# Fitting an antibody to a bacterial N-acetyltransferase

How does an antibody grip a surface that mixes small hydrophobic side chains, exposed backbone and long, charged arginines? This site on a bacterial N-acetyltransferase poses that problem, since burying its greasy parts can also strip water from polar groups that then need new partners.

The target sequence: MPANEMHANETRKTKMRDDPARSRFELEVDGAVAYADYRRQPGTLVIAYVYAPPVLRGTGAADRLMRAVAETARAEGRQIVPLCGYAAAWLRRHRDLPG

The starting antibody Fv: VH: EVQLVESGGGLVQPGGSLRLSCAASGFTFSDYFMNWVRQAPGKGLEWVGEIITLDGDTTTHYAESVKGRFTISRDDSKNSLYLQMNSLKTEDTAVYYCARDSLDIGSGSYTPAGLYPWGQGTTVTVSS VL: DIVMTQTPLSLSVTPGQPASISCKSSQSLLVFENNTYLNWVLQKPGQSPQRLIYEASKRASGVPDRFSGSGSGTDFTLKISRVEAEDVGVYYCMQLRGFPTFGQGTKLEIK

Backbone model:
């Protein structure tokens, strides 16, 4: 279902939130928050840190977060620059190298 | 002390199979990518493949020269990395090294500090 | 794949003289402003490879300061200010921006 044809699917609207005051993207799942610290630069989106609280590890939350980050970067015409191990690993896994 | 030790090399005929092991110690094995790199006699270093663990999922990638014939696996409970080699060819003759990627998946920071450490290598000879 | 090209492939040096090895990548290795995913690896005769330089210019622990790396983007250089007998071996450049790939190697010998 295309995003612009969303019917009564309120959960898609709360999947990932951009918090510019703290410079991070957030994904809330059942009260717990996974997040990615970022810095926007000309042509790039730097991802400095990715965190999932223990309750969300192994659930796919960090993967869903990074998918949303990648979609955001693409929509803004930015290349992701990974400065942390999880972000670098995720890009290698989901993009034929070089990332 | 951070250490990697390979084993399982030997002599095998073309078309045969062999399984290499790499025992890791001195670091949190599950936090790191691992690689296999080989070196044919008198030749340079050639990357064979990697194994990546992300958020509980494991993914592997291979050089074109070995795709479909080699399989990398790991057992984090045993701090061990494996290379299953099938349908071996004479051009697979090499010293096989395991090497740790300096990319620490569990860290809040990342420095692209190369492959370190390397094991001592184990020799595979594929010959009739 | 990112192709790494080294020159020269062989180098014979009088002890005490400088040596210089070039490495070119098929794509830029600069990821964030100052992060360059270029490494140099040394394999001494009969030994496993060992890390020499990372991030194009940073020496690994225990590497003498006569070794220096420089360059950015796609063009990189390893220099040895005064070659010593223990420096004999094969030098590889390697990148980690993508799937790891190596240059062909440069064999350093003493003449």
């Amino acid at each position: 279902m295309p995003a612009n044809e969303m019917h009564a699917n309120e959960t898609r609207k709360t999947k990932m939130r951009d918090d510019p005051a703290r410079s991070r993207f957030e994904l809330e799942v059942d009260g717990a928050v996974a997040y990615a610290d970022y810095r926007r630069q000309p042509g790039t989106l730097v991802i400095a840190y990715v965190y999932a609280p223990p309750v969300l590890r192994g659930t796919g939350a960090a993967d869903r977060l990074m998918r949303a980050v990648a979609e955001t970067a693409r929509a803004e015409g930015r290349q992701i620059v990974p400065l942390c191990g999880y972000a670098a690993a995720w890009l290698r896994r989901h993009r034929d190298l070089p990332g | 002390e951070v250490q990697l030790v390979e084993s399982g090399g030997g002599l095998v005929q073309p078309g045969g199979s062999l399984r290499l092991s790499c025992a890791a110690s001195g670091f949190t094995f599950s936090d790191y990518f691992m690689n296999w790199v080989r070196q044919a006699p008198g030749k340079g270093l050639e990357w064979v493949g990697e194994i990546i663990t992300l958020d509980g999922d494991t993914t592997t990638h291979y050089a074109e020269s070995v795709k479909g014939r080699f399989t990398i696996s790991r057992d984090d409970s045993k701090n061990s990395l494996y290379l299953q080699m099938n349908s071996l060819k004479t051009e697979d003759t090499a010293v096989y090294y395991c090497a740790r990627d300096s990319l620490d998946i569990g860290s809040g920071s990342y420095t692209p500090a190369g492959l370190y450490p390397w094991g001592q290598g184990t020799t595979v000879t594929v010959s009739s | 794949d990112i192709v790494m090209t080294q020159t020269p492939l062989s180098l014979s040096v009088t002890p005490g003289q400088p040596a210089s090895i070039s490495c070119k990548s098929s794509q830029s290795l600069l990821v964030f402003e100052n992060n360059t995913y270029l490494n140099w690896v040394l394999q001494k005769p009969g030994q496993s490879p060992q890390r020499l330089i990372y991030e194009a210019s940073k020496r690994a622990s225990g590497v003498p300061d006569r070794f220096s790396g420089s360059g950015s983007g796609t063009d990189f250089t390893l220099k040895i200010s005064r070659v010593e007998a223990e420096d004999v071996g094969v030098y590889y450049c390697m990148q980690l921006r993508g799937f790891p790939t190596f240059g062909q190697g440069t064999k350093l010998e003493i003449k």

Every structure and binding outcome here comes from computation, and none has been measured. Residues are numbered sequentially along each chain. Each design is built on, and compared with, the best so far, called the reference.

## Light-chain R97S

Light-chain R97, in CDR-L3, has no consistent contact with the target. With serine in its place, predicted binding is essentially unchanged, and the reference stays. The variant cannot be placed reliably on the target, so its contacts offer no explanation.

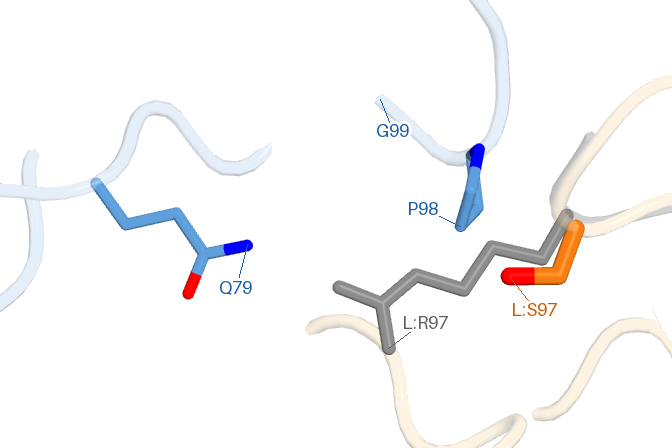
Light-chain R97S overlaid on the reference pose, with the old side chain gray, the new one orange, and target Q79, P98 and G99 blue. Only one of the repeated predictions is pictured each time, with dashes for its possible hydrogen bonds; the text counts only contacts that most of the models share.

## Heavy-chain E50Y

Heavy-chain E50, in CDR-H2, also lacks a steady partner. Tyrosine here is predicted to impair binding and is dropped. Lost charge or added bulk could be responsible, but the pose is too uncertain to tell.

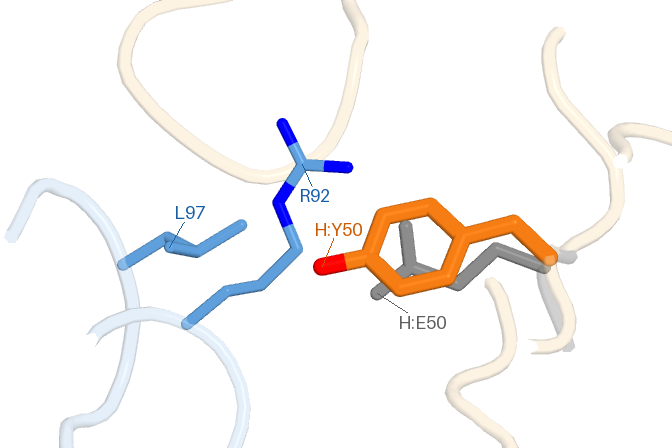
Heavy-chain E50Y overlaid on the reference pose, near target R92 and L97.

## Light-chain F32G and N35Y

In CDR-L1, light-chain F32 rests against target V81, while light-chain N35 makes no lasting contact. The double mutant is a far better predicted binder and becomes the reference.

Light-chain G32 forms a backbone hydrogen bond to target Q79, and light-chain Y35 covers target V81 and L83. The antibody shifts: heavy-chain E50 gains a salt bridge with target R95, and heavy-chain L54 reaches target W90. Meanwhile, heavy-chain D55 approaches the like-charged target D63, and light-chain L96 loses its backbone bond to target R92. Relocating the aromatic ring may let the loop settle closer, though neither mutation can be credited alone.

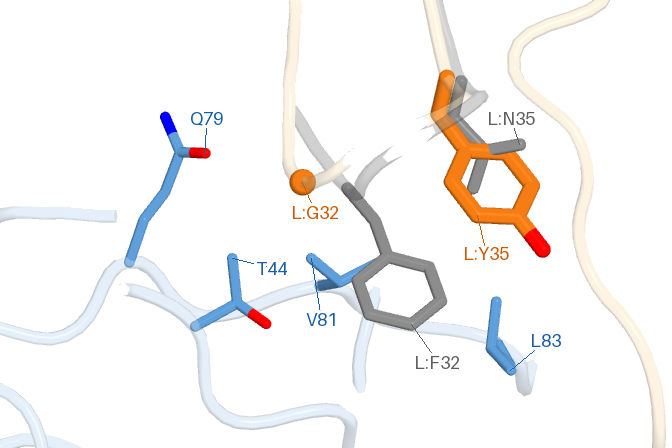
Light-chain F32G and N35Y near target T44, Q79, V81 and L83, with the old binder overlaid on the new pose.

## Heavy-chain L54F and G108V, light-chain Y35W

Heavy-chain L54 nestles among target Y86, A89, W90 and R93, with a backbone bond to R93. Heavy-chain G108 grazes target A48, L83 and C84, and light-chain Y35 lies on target V81 and L83. Enlarging all three sharply reduces predicted binding, so none is kept.

The new residues retain similar neighbors, but the backbone bond disappears. Heavy-chain I52 also leaves target R93, and heavy-chain D55 loses its hydrogen bond to target Y86. The combined bulk may disturb a close fit.

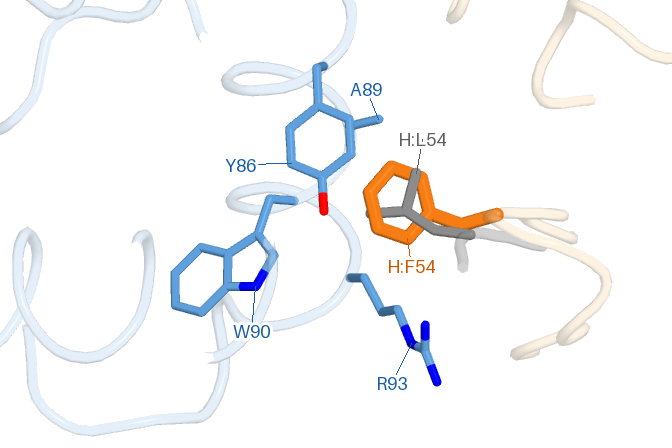
Heavy-chain L54F with target Y86, A89, W90 and R93.

## Light-chain F99Y

Light-chain F99, in CDR-L3, lies against target R95. Adding a hydroxyl leaves predicted binding about the same, and the reference stands. Tyrosine makes the same contact, suggesting that the shared ring does the work.

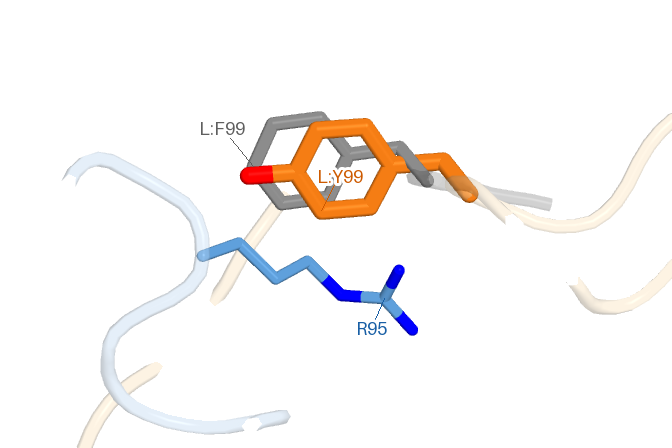
Light-chain F99Y beside target R95.

## Heavy-chain S107H and Y110I

In CDR-H3, heavy-chain S107 and Y110 form backbone-to-backbone hydrogen bonds with target G85 and L83, respectively. The tyrosine also touches target P82, L83, C84 and A88 and hydrogen-bonds to target R92. This design is a much poorer predicted binder and is set aside. No dependable pose emerges. Perhaps isoleucine cannot cover the ring's footprint, or histidine crowds the loop.

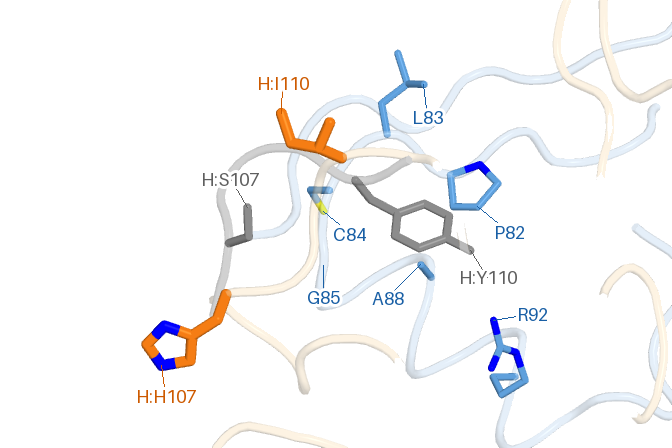
Heavy-chain S107H and Y110I overlaid on the reference pose, near target P82, L83, C84, G85, A88 and R92.

## Heavy-chain D55L and I105S

Heavy-chain D55 sits near the negative target D63 while touching and hydrogen-bonding to target Y86. Heavy-chain I105 pairs its backbone with that same tyrosine's. Predicted binding falls steeply with these mutations, and both are discarded. The new contacts are uncertain, but disturbing target Y86's partners may cost more than relieving charge repulsion gains.

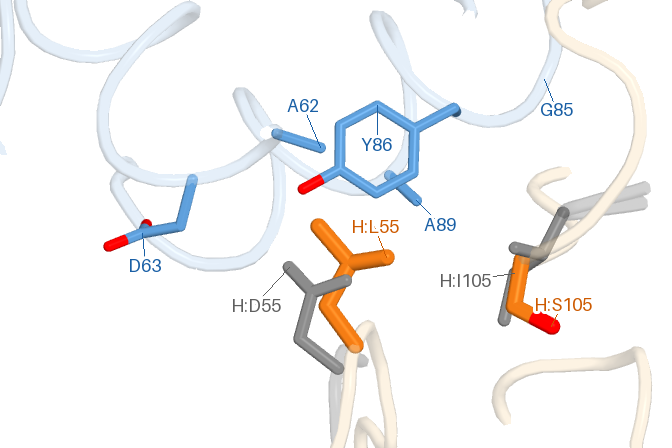
Heavy-chain D55L and I105S overlaid on the reference pose, near target A62, D63, G85, Y86 and A89.

## Light-chain V31L

Light-chain V31, in CDR-L1, contacts target Q79. Leucine is predicted to improve binding and joins the reference.

The longer side chain spans target Q79 and V81. Nearby, light-chain Y35 trades target L83 for P82, touching the proline and hydrogen-bonding to its backbone. One extra carbon seems to improve the loop's fit along this strand.

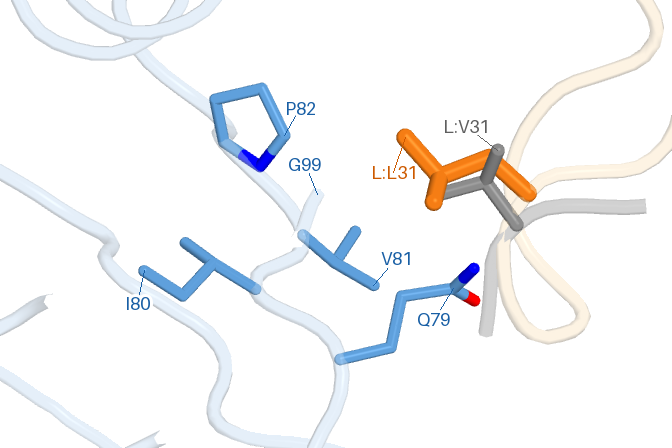
Light-chain V31L with target Q79, I80, V81, P82 and G99.

## Heavy-chain A113G

Heavy-chain A113, in CDR-H3, has no stable target contact. Removing its methyl group makes little difference to predicted binding, so alanine stays. Glycine finds no partner either, consistent with a position outside the interface.

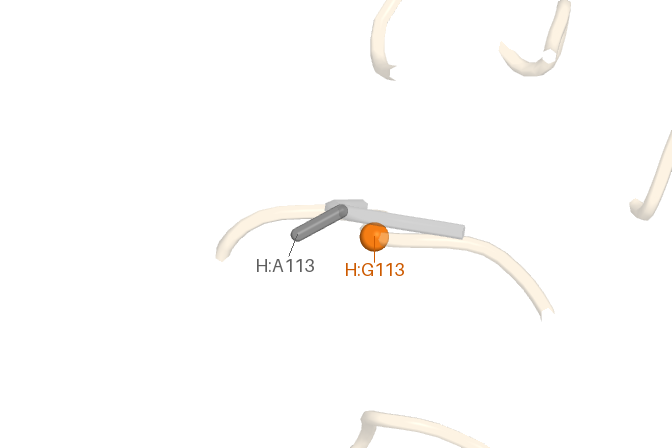
Heavy-chain A113G, with no target residue close enough to draw.

## Heavy-chain I105L and light-chain G32D

Both positions bond through their backbones, heavy-chain I105 to target Y86 and light-chain G32 to target Q79. Predicted binding is greatly reduced, and the reference holds.

Heavy-chain L105 only brushes target G85 and A89, while light-chain D32 lies against target V81. Both backbone bonds vanish, along with those to target G85 and P82. A carboxylate against valine is plausibly costly, although the leucine may share the blame.

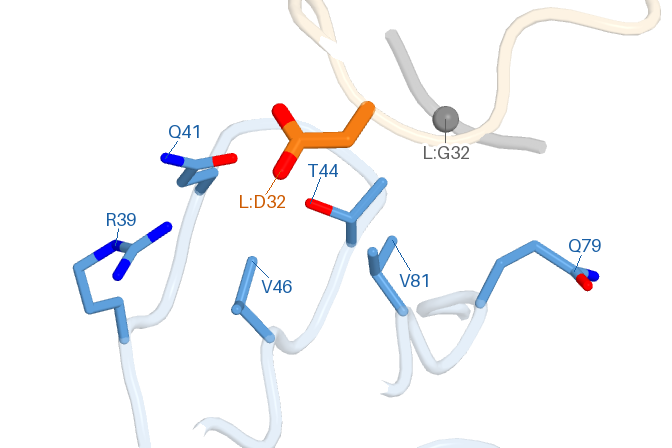
Light-chain G32D with target R39, Q41, T44, V46, Q79 and V81.

## Heavy-chain L54D and T59W, light-chain L31V

Heavy-chain L54 contacts target Y86, A89, W90 and R93, heavy-chain T59 hydrogen-bonds to that arginine, and light-chain L31 spans target Q79 and V81. Together the mutations are predicted to impair binding severely, and none carries forward.

The pose is unresolved. Valine has already ranked below leucine at light-chain position 31, and a charge in a largely hydrophobic niche or a bulky tryptophan could add to the penalty.

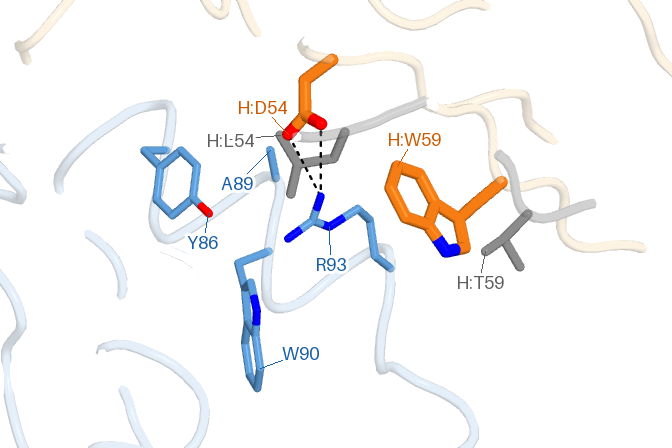
Heavy-chain L54D and T59W with target Y86, A89, W90 and R93.

## Heavy-chain L103G

Heavy-chain L103, in CDR-H3, covers target G85, A88 and A89. Glycine makes a far poorer predicted binder, so leucine remains. There is no reliable pose, but these small helix residues probably need the antibody to fill the space above them. Glycine may also loosen the loop.

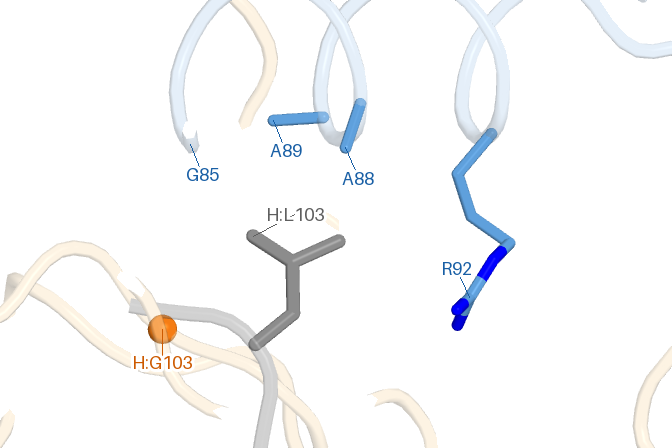
Heavy-chain L103G overlaid on the reference pose, near target G85, A88, A89 and R92.

## Heavy-chain E50D and S109K, light-chain G32Y

Heavy-chain E50 pairs with target R95, heavy-chain S109 skims target L83 and C84, and light-chain G32 bonds to target Q79. The combination markedly reduces predicted binding and is dropped.

In a shifted pose, heavy-chain D50 pairs with target R93 instead, heavy-chain K109 grazes target G85, and light-chain Y32 rests on target V81. Like phenylalanine and aspartate there, tyrosine lacks glycine's bond to target Q79, hinting that a side chain obstructs it.

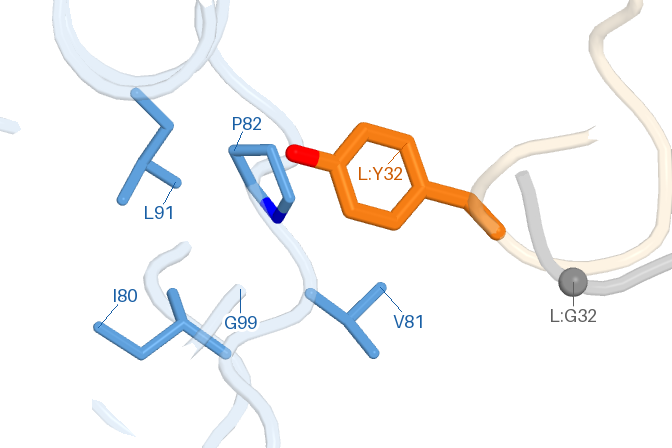
Light-chain G32Y near target I80, V81, P82, L91 and G99, with the old binder overlaid on the new pose.

## Heavy-chain D55M and I105Q

Heavy-chain D55 and I105 both hydrogen-bond to target Y86. With methionine and glutamine, predicted binding is much weaker, and neither is retained.

Heavy-chain M55 reaches target V50, Y51, A52, A62 and Y86 and bonds to the backbone of target G58, while heavy-chain Q105 has no steady partner. The antibody moves, losing the salt bridge to target R95 and packing around target R92. The new contacts apparently cannot replace the old.

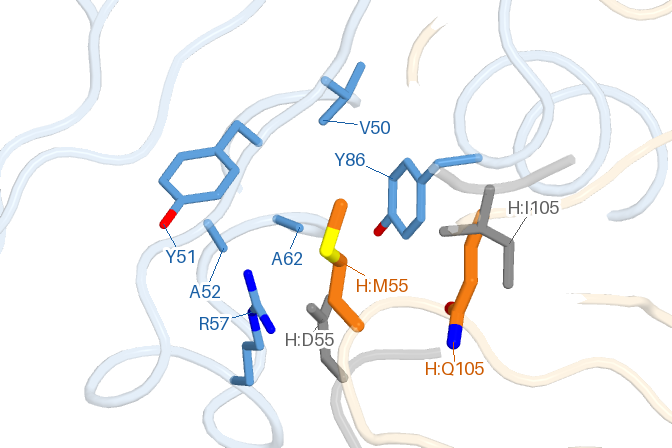
Heavy-chain D55M and I105Q near target V50, Y51, A52, R57, A62 and Y86, with the old binder overlaid on the new pose.

## Heavy-chain Y110F

Heavy-chain Y110 touches target P82, C84 and A88 and pairs backbones with target L83. Removing its hydroxyl is predicted to impair binding, so tyrosine stays. Phenylalanine preserves all these contacts, leaving the loss unexplained.

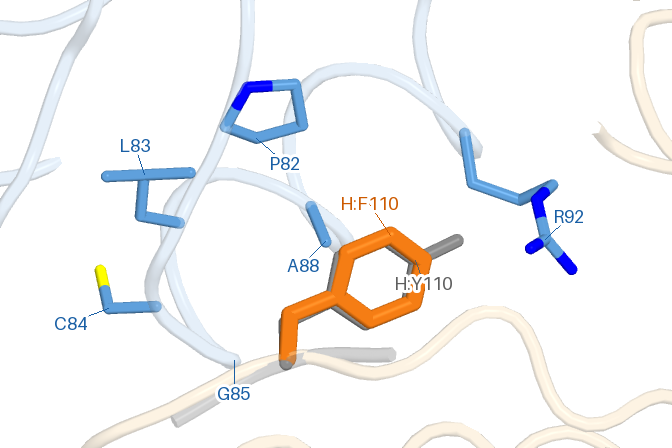
Heavy-chain Y110F with target P82, L83, C84, G85, A88 and R92.

## Heavy-chain F33R

Heavy-chain F33, in CDR-H1, presses against target A89 and R92. The arginine variant is a much poorer predicted binder and is rejected. Its placement is uncertain, but it likely sacrifices ring packing while bringing two positive charges together.

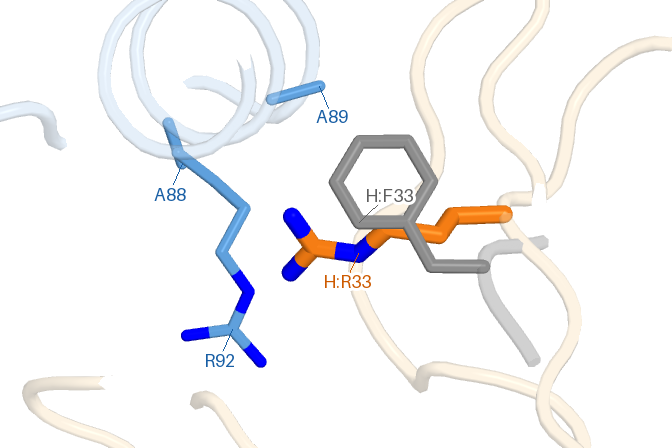
Heavy-chain F33R with target A88, A89 and R92.

## Light-chain N34L, L96N and F99Y

Light-chain N34 touches target V81, light-chain L96 has no regular partner, and light-chain F99 meets target R95. Predicted binding is improved, and all three mutations enter the reference.

Light-chain L34 now covers target V81, which light-chain L31 and Y35 release. Light-chain N96 brushes target R92, light-chain Y99 stays on target R95, and heavy-chain I105 gains packing against target Y86. Leucine is a plausible match for valine, and F99Y alone changes little, but the individual contributions remain unresolved.

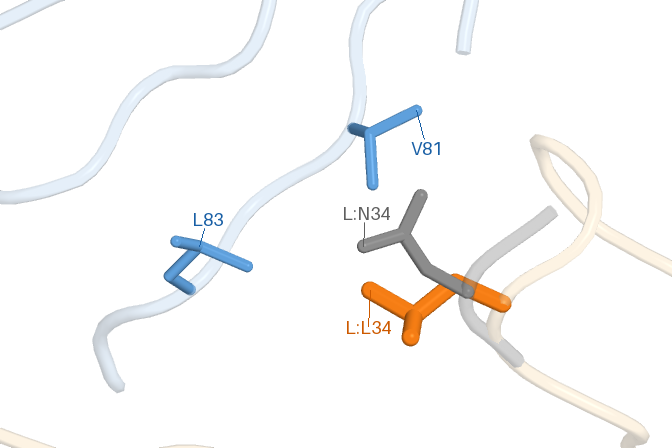
Light-chain N34L with target V81 and L83.

## What this target wants

This last design is the best overall, a far better predicted binder than the start, with a confidently modelled interface. It carries light-chain V31L, F32G, N34L, N35Y, L96N and F99Y.

Its sequence: VH: EVQLVESGGGLVQPGGSLRLSCAASGFTFSDYFMNWVRQAPGKGLEWVGEIITLDGDTTTHYAESVKGRFTISRDDSKNSLYLQMNSLKTEDTAVYYCARDSLDIGSGSYTPAGLYPWGQGTTVTVSS VL: DIVMTQTPLSLSVTPGQPASISCKSSQSLLLGELYTYLNWVLQKPGQSPQRLIYEASKRASGVPDRFSGSGSGTDFTLKISRVEAEDVGVYYCMQNRGYPTFGQGTKLEIK

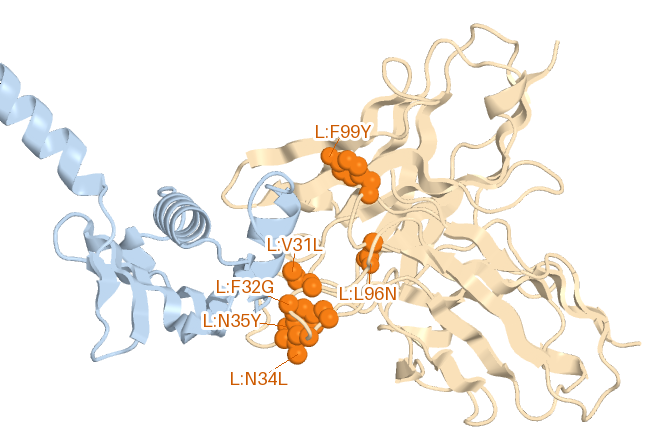
The final complex, with the target pale blue, the binder pale orange, and side chains that differ from the start as orange spheres.

Around the target's helix, the predictions favor hydrophobic cover from heavy-chain F33, L54 and L103, plus tyrosine at heavy-chain position 110. The acidic heavy-chain E50 and D101 pair with target R95 and R92, and a ring at light-chain position 99 also meets target R95. Heavy-chain D55 hydrogen-bonds to target Y86, while heavy-chain I105, S107 and Y110 hold the target's backbone.

Along the strand from target Q79 to P82, the favored light chain has leucines at 31 and 34, glycine at 32 and tyrosine at 35.

The predictions argue against stripping or charging the hydrophobic contacts. Less directly, since those mutations come in groups, they also disfavor crowding occupied positions and trading established hydrogen bonds for new packing elsewhere.